# Side-chain choices in a minibinder against a four-helix bundle protein

The target, a four-helix bundle protein from Bacteroidota, poses a problem of mixed chemistry. Its site places aromatic and aliphatic side chains beside polar groups and loop backbone, so a binder must cover the oily surface without stranding groups that need hydrogen bonds.

Target sequence: MKRENVLQEKSYAFSLRILKLSKHLRNNGEYPLANQIMRSGTSIGANIEEALGGSSYRDFCSKLQIAYKEARETKYWLRLLKDGEILDKKLSYSLLADCEEILRLIVSILNTVKQNLQKKSAANG

Starting minibinder, 80 residues: SDDELFREMKAFNNVLVGSGGAPVEEAVAKTDSPAAKKGYELFKKYASKKEVDAIAKAVKDGDNIEILKVLLTIIMKALN

Folding the sequences together gives this model.
Amino acid sequence: MKRENVLQEKSYAFSLRILKLSKHLRNNGEYPLANQIMRSGTSIGANIEEALGGSSYRDFCSKLQIAYKEARETKYWLRLLKDGEILDKKLSYSLLADCEEILRLIVSILNTVKQNLQKKSAANG
Amino acid sequence: SDDELFREMKAFNNVLVGSGGAPVEEAVAKTDSPAAKKGYELFKKYASKKEVDAIAKAVKDGDNIEILKVLLTIIMKALN
Repeated sequence: MKRENVLQEKSYAFSLRILKLSKHLRNNGEYPLANQIMRSGTSIGANIEEALGGSSYRDFCSKLQIAYKEARETKYWLRLLKDGEILDKKLSYSLLADCEEILRLIVSILNTVKQNLQKKSAANG
Repeated sequence: SDDELFREMKAFNNVLVGSGGAPVEEAVAKTDSPAAKKGYELFKKYASKKEVDAIAKAVKDGDNIEILKVLLTIIMKALN
């Protein structure tokens, strides 16, 4: 049995929490926010799966960048739910903590990619 | 090709992630993956001592993000 990548594990677990959140929001009449956060929140893990399953360095970087953007958007929706008092504060902080951890992991990898590209440019030029 | 090099390093990454913390040489010796063995040869060719030490530590610690980051750096060295 192969061990899962930590980013893959955490983003999938986060997607499951987003599914439950979306159902909760819909049950309370918050359809537009439920739709937005469902799309952005589950897209994080979907794009991470595609990055890790891809066949090229460029595709990996492209998909990971999309995951980054979706995580930032999801963080924004969670902040709105919290500050707008639509979602329980304790649950909001817990979801934000998960989202922020995923963001930190993505940024850590993207910073390595950026540094590698800067080294390549300097060597060529 | 660049895609083949990426595939080989990905195969090597998967062996290391799945090794349960075994030394790199032992994990590679156990695999039946020709791609992973080629990835290990690329790693040996391009990795600095610092990167060799970083991989050994990351494998022992189960730090799969660090394994990936080091191997991405090796990929870029090999693509030059």

All structures and binding effects here are computed, not measured, and may be mistaken. Mutations always refer to the binder. Each variant is built on and compared with the reference, the best design so far, which is initially the starting sequence.

1. In binder helix 5, Leu68 rests against target Phe60, and Leu72 against target Tyr57 and Phe60. What does L68V/L72E do? It is predicted to weaken binding greatly, and no reliable bound arrangement emerges. Shortening one leucine and placing a charge beside aromatic rings probably spoils a nonpolar patch, though the two effects cannot be separated.

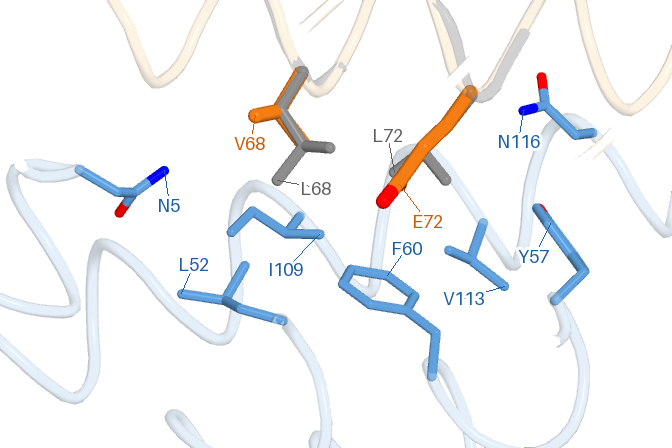
L68V/L72E is overlaid on the reference pose near target Tyr57 and Phe60, with old side chains gray, new ones orange and target residues blue. Dashes in these pictures mark polar contacts in a single prediction; some don't hold up in repeat predictions, and the text doesn't count them.

2. Binder Met76 lies against target Tyr57, Asn116 and Lys120, while the binder's terminal Asn80 only grazes that lysine. How does M76L/N80L fare? It ranks far worse, and its placement on the target is uncertain. A branched leucine may fit poorly where methionine bends, or a greasy terminus may be to blame.

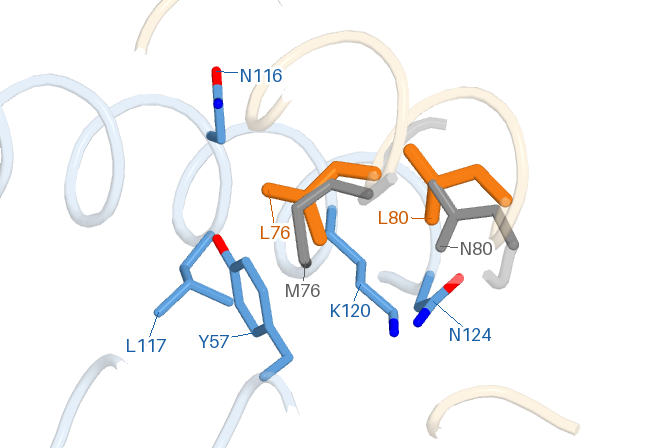
M76L/N80L is shown with target Tyr57, Asn116, Leu117 and Lys120.

3. Thr73, in binder helix 5, touches and hydrogen-bonds to target Asn116, and binder Asn80 brushes target Lys120. What follows from T73Y/N80Q? The calculation strongly disfavors the pair and yields no trustworthy complex. Tyrosine may be too large to reproduce threonine's close polar contact, although it is not tested alone.

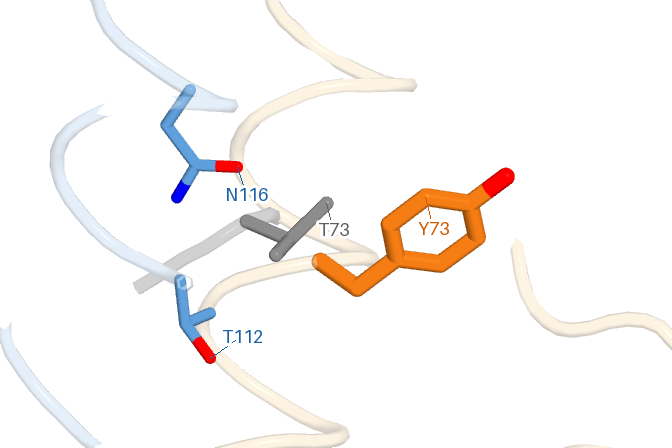
T73Y is shown beside target Thr112 and Asn116.

4. Along binder helix 5, Ile65 meets target Val6 and Ile109, and Ile75 meets target Tyr57. Where does I65R/I75F rank? Far worse than the reference, with no dependable pose to inspect. Arginine plausibly pays a price for bringing charge into an aliphatic patch, and the bulkier phenylalanine could contribute.

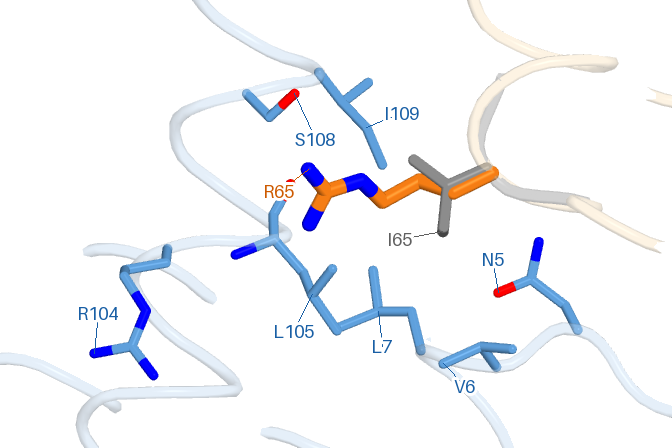
I65R is overlaid on the reference pose near target Val6, Leu105 and Ile109.

5. Phe6, in binder helix 1, nestles among target Ser55, Ser56, Tyr57 and Phe60. What is the effect of F6Q? This mutation alone is predicted to impair binding severely, leaving the binder without a convincing placement. A polar amide probably cannot replace the broad ring that lies against both the target's loop and its aromatic side chains.

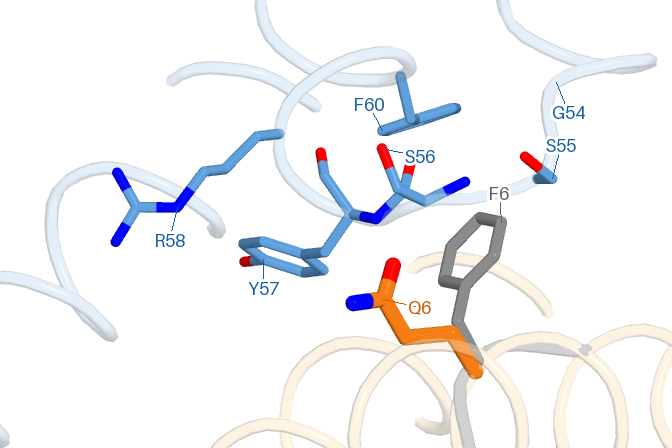
F6Q is overlaid on the reference pose among target Ser55, Ser56, Tyr57 and Phe60.

6. Binder Leu68 and Ile75 contact target Phe60 and Tyr57, respectively. What happens with L68G/I75V? The variant is expected to be a much weaker binder, and its contacts cannot be assigned reliably. Both mutations remove nonpolar surface, and glycine also tends to destabilize helices, so packing and folding may suffer together.

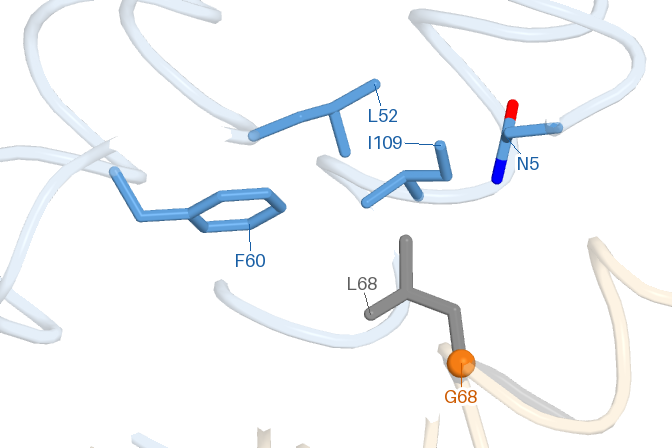
L68G is overlaid on the reference pose near target Leu52, Phe60 and Ile109.

7. Lys10, in binder helix 1, hydrogen-bonds to the backbone of target Gly53 and Gly54, while binder Asn80 skims target Lys120. How does K10H/N80V compare? It ranks far worse and gives no credible bound model. Histidine may lose lysine's reach without supplying a useful contact in return, but the valine's share is unknown.

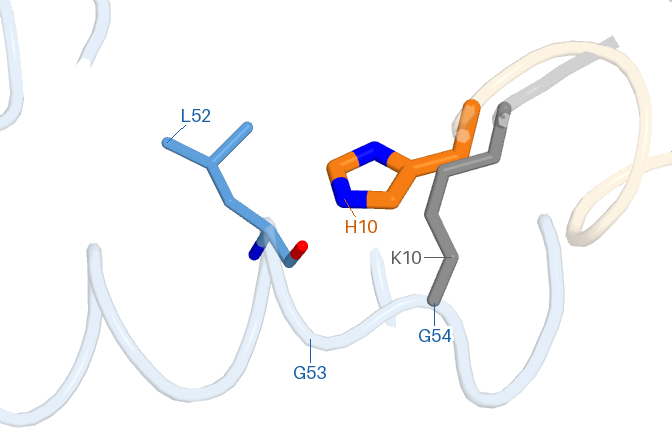
K10H is shown with target Leu52, Gly53 and Gly54.

8. Asn64, in binder helix 5, has only glancing contact with target Glu4 and Asn5, while binder Ile75 leans on target Tyr57. What does N64Y/I75D change? Predicted binding stays about the same, so the reference is kept. Binder Tyr64 hydrogen-bonds to target Arg3 and lies against it and Asn5, whereas binder Asp75 scarcely reaches target Tyr57. A gain may offset a loss, or neither mutation may matter much.

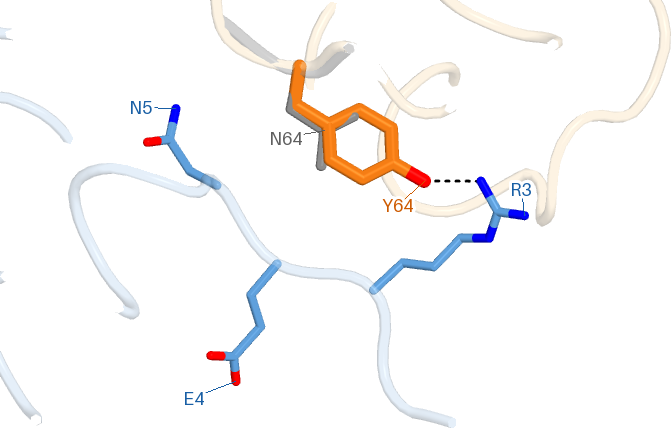
N64Y is shown with target Arg3, Glu4 and Asn5.

9. Binder Ile65 sits against target Val6 and Ile109, and binder Thr73 hydrogen-bonds to target Asn116. What comes of I65N/T73Y? Binding is predicted to weaken sharply, with no well-defined complex. Asparagine seems ill suited to aliphatic neighbors, as arginine does in variant 4. However, T73Y also appears in the disfavored variant 3, so either mutation could be responsible.

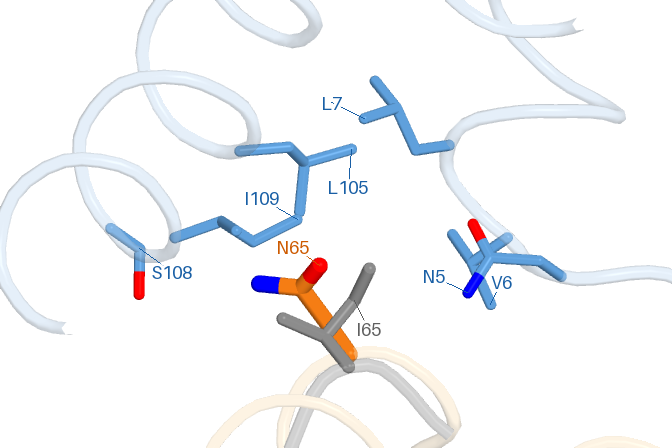
I65N is shown near target Val6, Leu105 and Ile109.

10. The ring of binder Phe6 spans target Ser55, Ser56, Tyr57 and Phe60. How does the aliphatic replacement F6V do? It is strongly disfavored by the calculation, which cannot place the binder with confidence. Together with F6Q, this suggests that nonpolar character is not enough here, and that size or shape matters too.

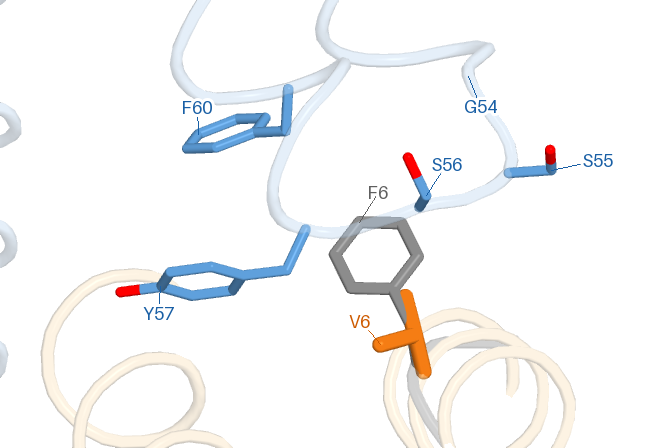
F6V is overlaid on the reference pose among target Ser55, Ser56, Tyr57 and Phe60.

11. Binder Lys10 donates hydrogen bonds to the target backbone at Gly53 and Gly54. What is the result of K10M? It is predicted to strengthen binding greatly, and the variant becomes the reference. Met10 trades those bonds for packing against target Leu52. Farther away, binder Met76 gains a backbone hydrogen bond to target Lys120, and binder Leu79 meets target Tyr57. A flexible nonpolar chain probably suits the target leucine better than lysine or histidine does, and costs less to remove from water.

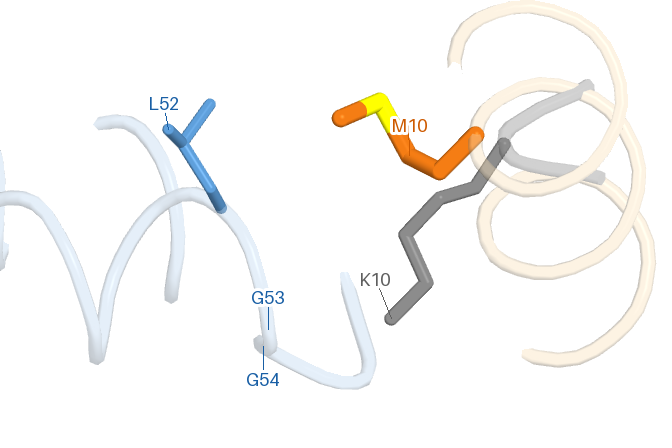
K10M is shown with target Leu52, Gly53 and Gly54.

12. Ile74, in binder helix 5, has no consistent target contact, and binder Asn80 only just reaches target Lys120. Where does I74V/N80S place? It ranks better, and both mutations join K10M in the reference. Val74 still lacks a steady partner on the target and Ser80 still grazes the same lysine, so the contacts do not explain the gain.

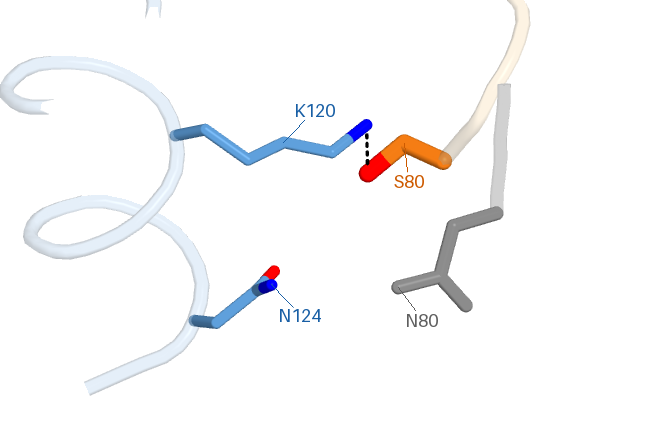
N80S is shown near target Lys120 and Asn124.

13. Lys69, in binder helix 5, hydrogen-bonds to target Ser108 and runs along target Ile109 and Thr112, while binder Ile75 touches target Tyr57. What does K69W/I75F do? The pair is predicted to impair binding heavily, and no reliable pose results. Rigid tryptophan may be unable to copy lysine's slim stem and polar tip. Yet I75F is shared with variant 4 and could contribute in both.

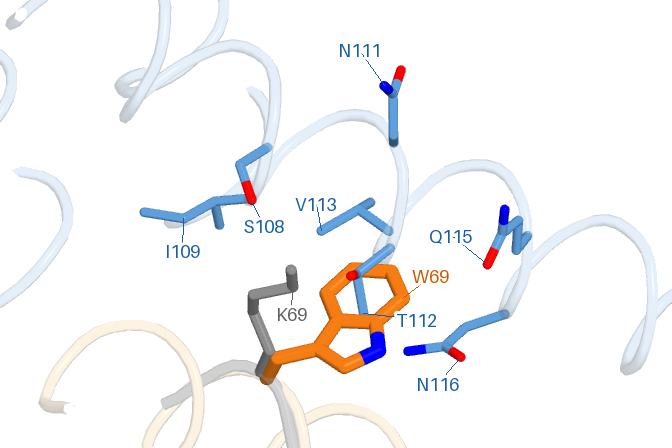
K69W is overlaid on the reference pose near target Ser108, Ile109 and Thr112.

14. Binder Phe6 contacts target Ser55, Ser56, Tyr57 and Phe60, while Gly20, in a binder loop, has no lasting target contact. How does F6M/G20Y fare? It ranks far worse. Binder Met6 keeps the same neighbors, and binder Tyr20 touches target Arg3 and hydrogen-bonds to the backbone of target Met1. However, binder Lys69 loses its packing on target Ile109, and binder Met76 its backbone bond to target Lys120. Losing the ring or the flexible glycine may shift how the binder sits.

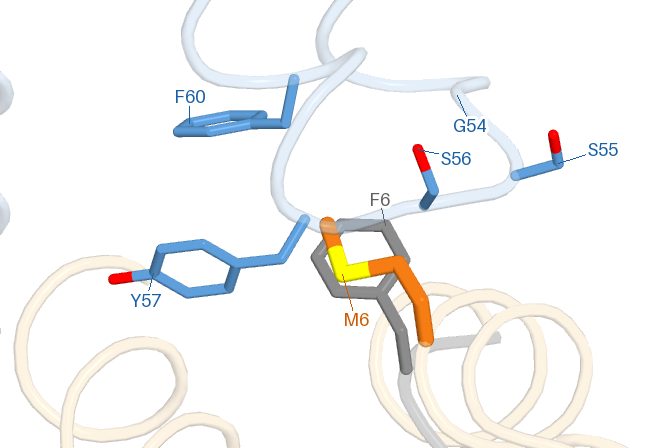
F6M is shown among target Ser55, Ser56, Tyr57 and Phe60.

15. In the current reference, binder Asn64 touches target Asn5 and makes a backbone hydrogen bond to it, while Leu79, in the binder's tail, rests on target Tyr57. What follows from N64S/L79M? The variant is expected to be a stronger binder and becomes the reference. Those contacts persist, Ser64 adds a hydrogen bond to the backbone of target Val6, and Met79 bonds through its own backbone to target Lys120. Binder Arg7 also bonds to the backbone of target Ser55, and binder Leu68 reaches target Ile109. The interface may seat more closely, though neither mutation can take sole credit.

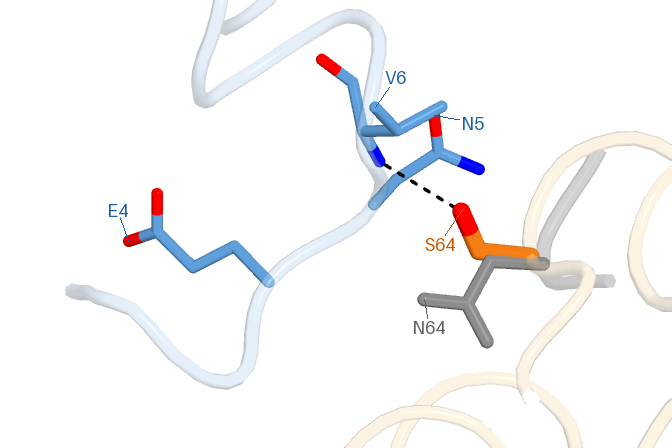
N64S is shown with target Glu4, Asn5 and Val6.

16. Binder Met76 now contacts target Tyr57, Asn116, Leu117 and Lys120, with a backbone hydrogen bond to that lysine. What is the effect of M76T? The ranking is essentially unchanged, and the reference keeps methionine. Thr76 retains the backbone bond but packs only against target Tyr57 and Asn116, and binder Ser64 loses its backbone bond to target Asn5. Methionine's extra reach therefore seems dispensable in this background.

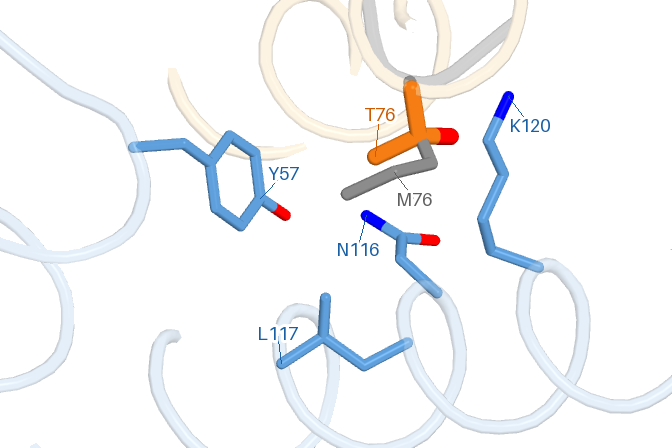
M76T is shown with target Tyr57, Asn116, Leu117 and Lys120.

The best design overall is variant 15, which carries K10M/N64S/I74V/L79M/N80S. It ranks far better than the start, and its interface is predicted with confidence.

Final sequence: SDDELFREMMAFNNVLVGSGGAPVEEAVAKTDSPAAKKGYELFKKYASKKEVDAIAKAVKDGDSIEILKVLLTVIMKAMS

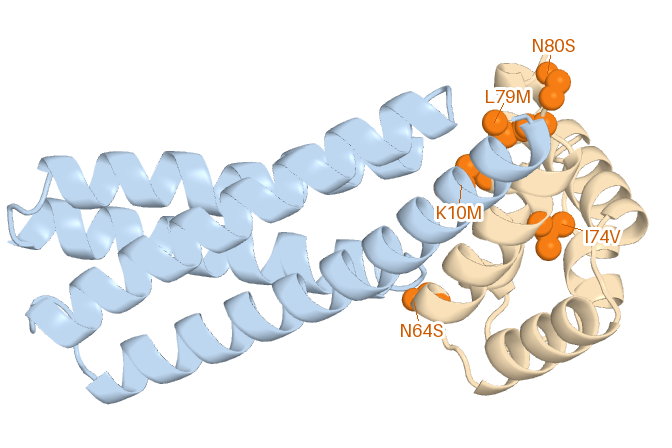
The final complex is shown with the target pale blue, the binder pale orange and side chains that differ from the start as orange spheres.

Against this target, the predictions favor a nonpolar center around target Tyr57 and Phe60, supplied by binder Phe6, Leu68 and Leu72. The clearest evidence, from single mutations, supports phenylalanine at binder position 6 and methionine at position 10, beside target Leu52. Paired mutations suggest keeping both leucines, an aliphatic residue at position 65 against target Val6 and Ile109, and binder Lys69 and Thr73 for hydrogen bonds to target Ser108 and Asn116.

At the edges, the calculation favors binder Ser64 with Met79 and Val74 with Ser80, and it tolerates Thr76, or Asp75 alongside Tyr64. It argues against smaller or polar replacements for binder Phe6. Less certainly, because these mutations come in pairs, it also argues against polar or charged groups at binder positions 65 and 72, truncation at 68, and bulky aromatic rings at 69, 73 and 75.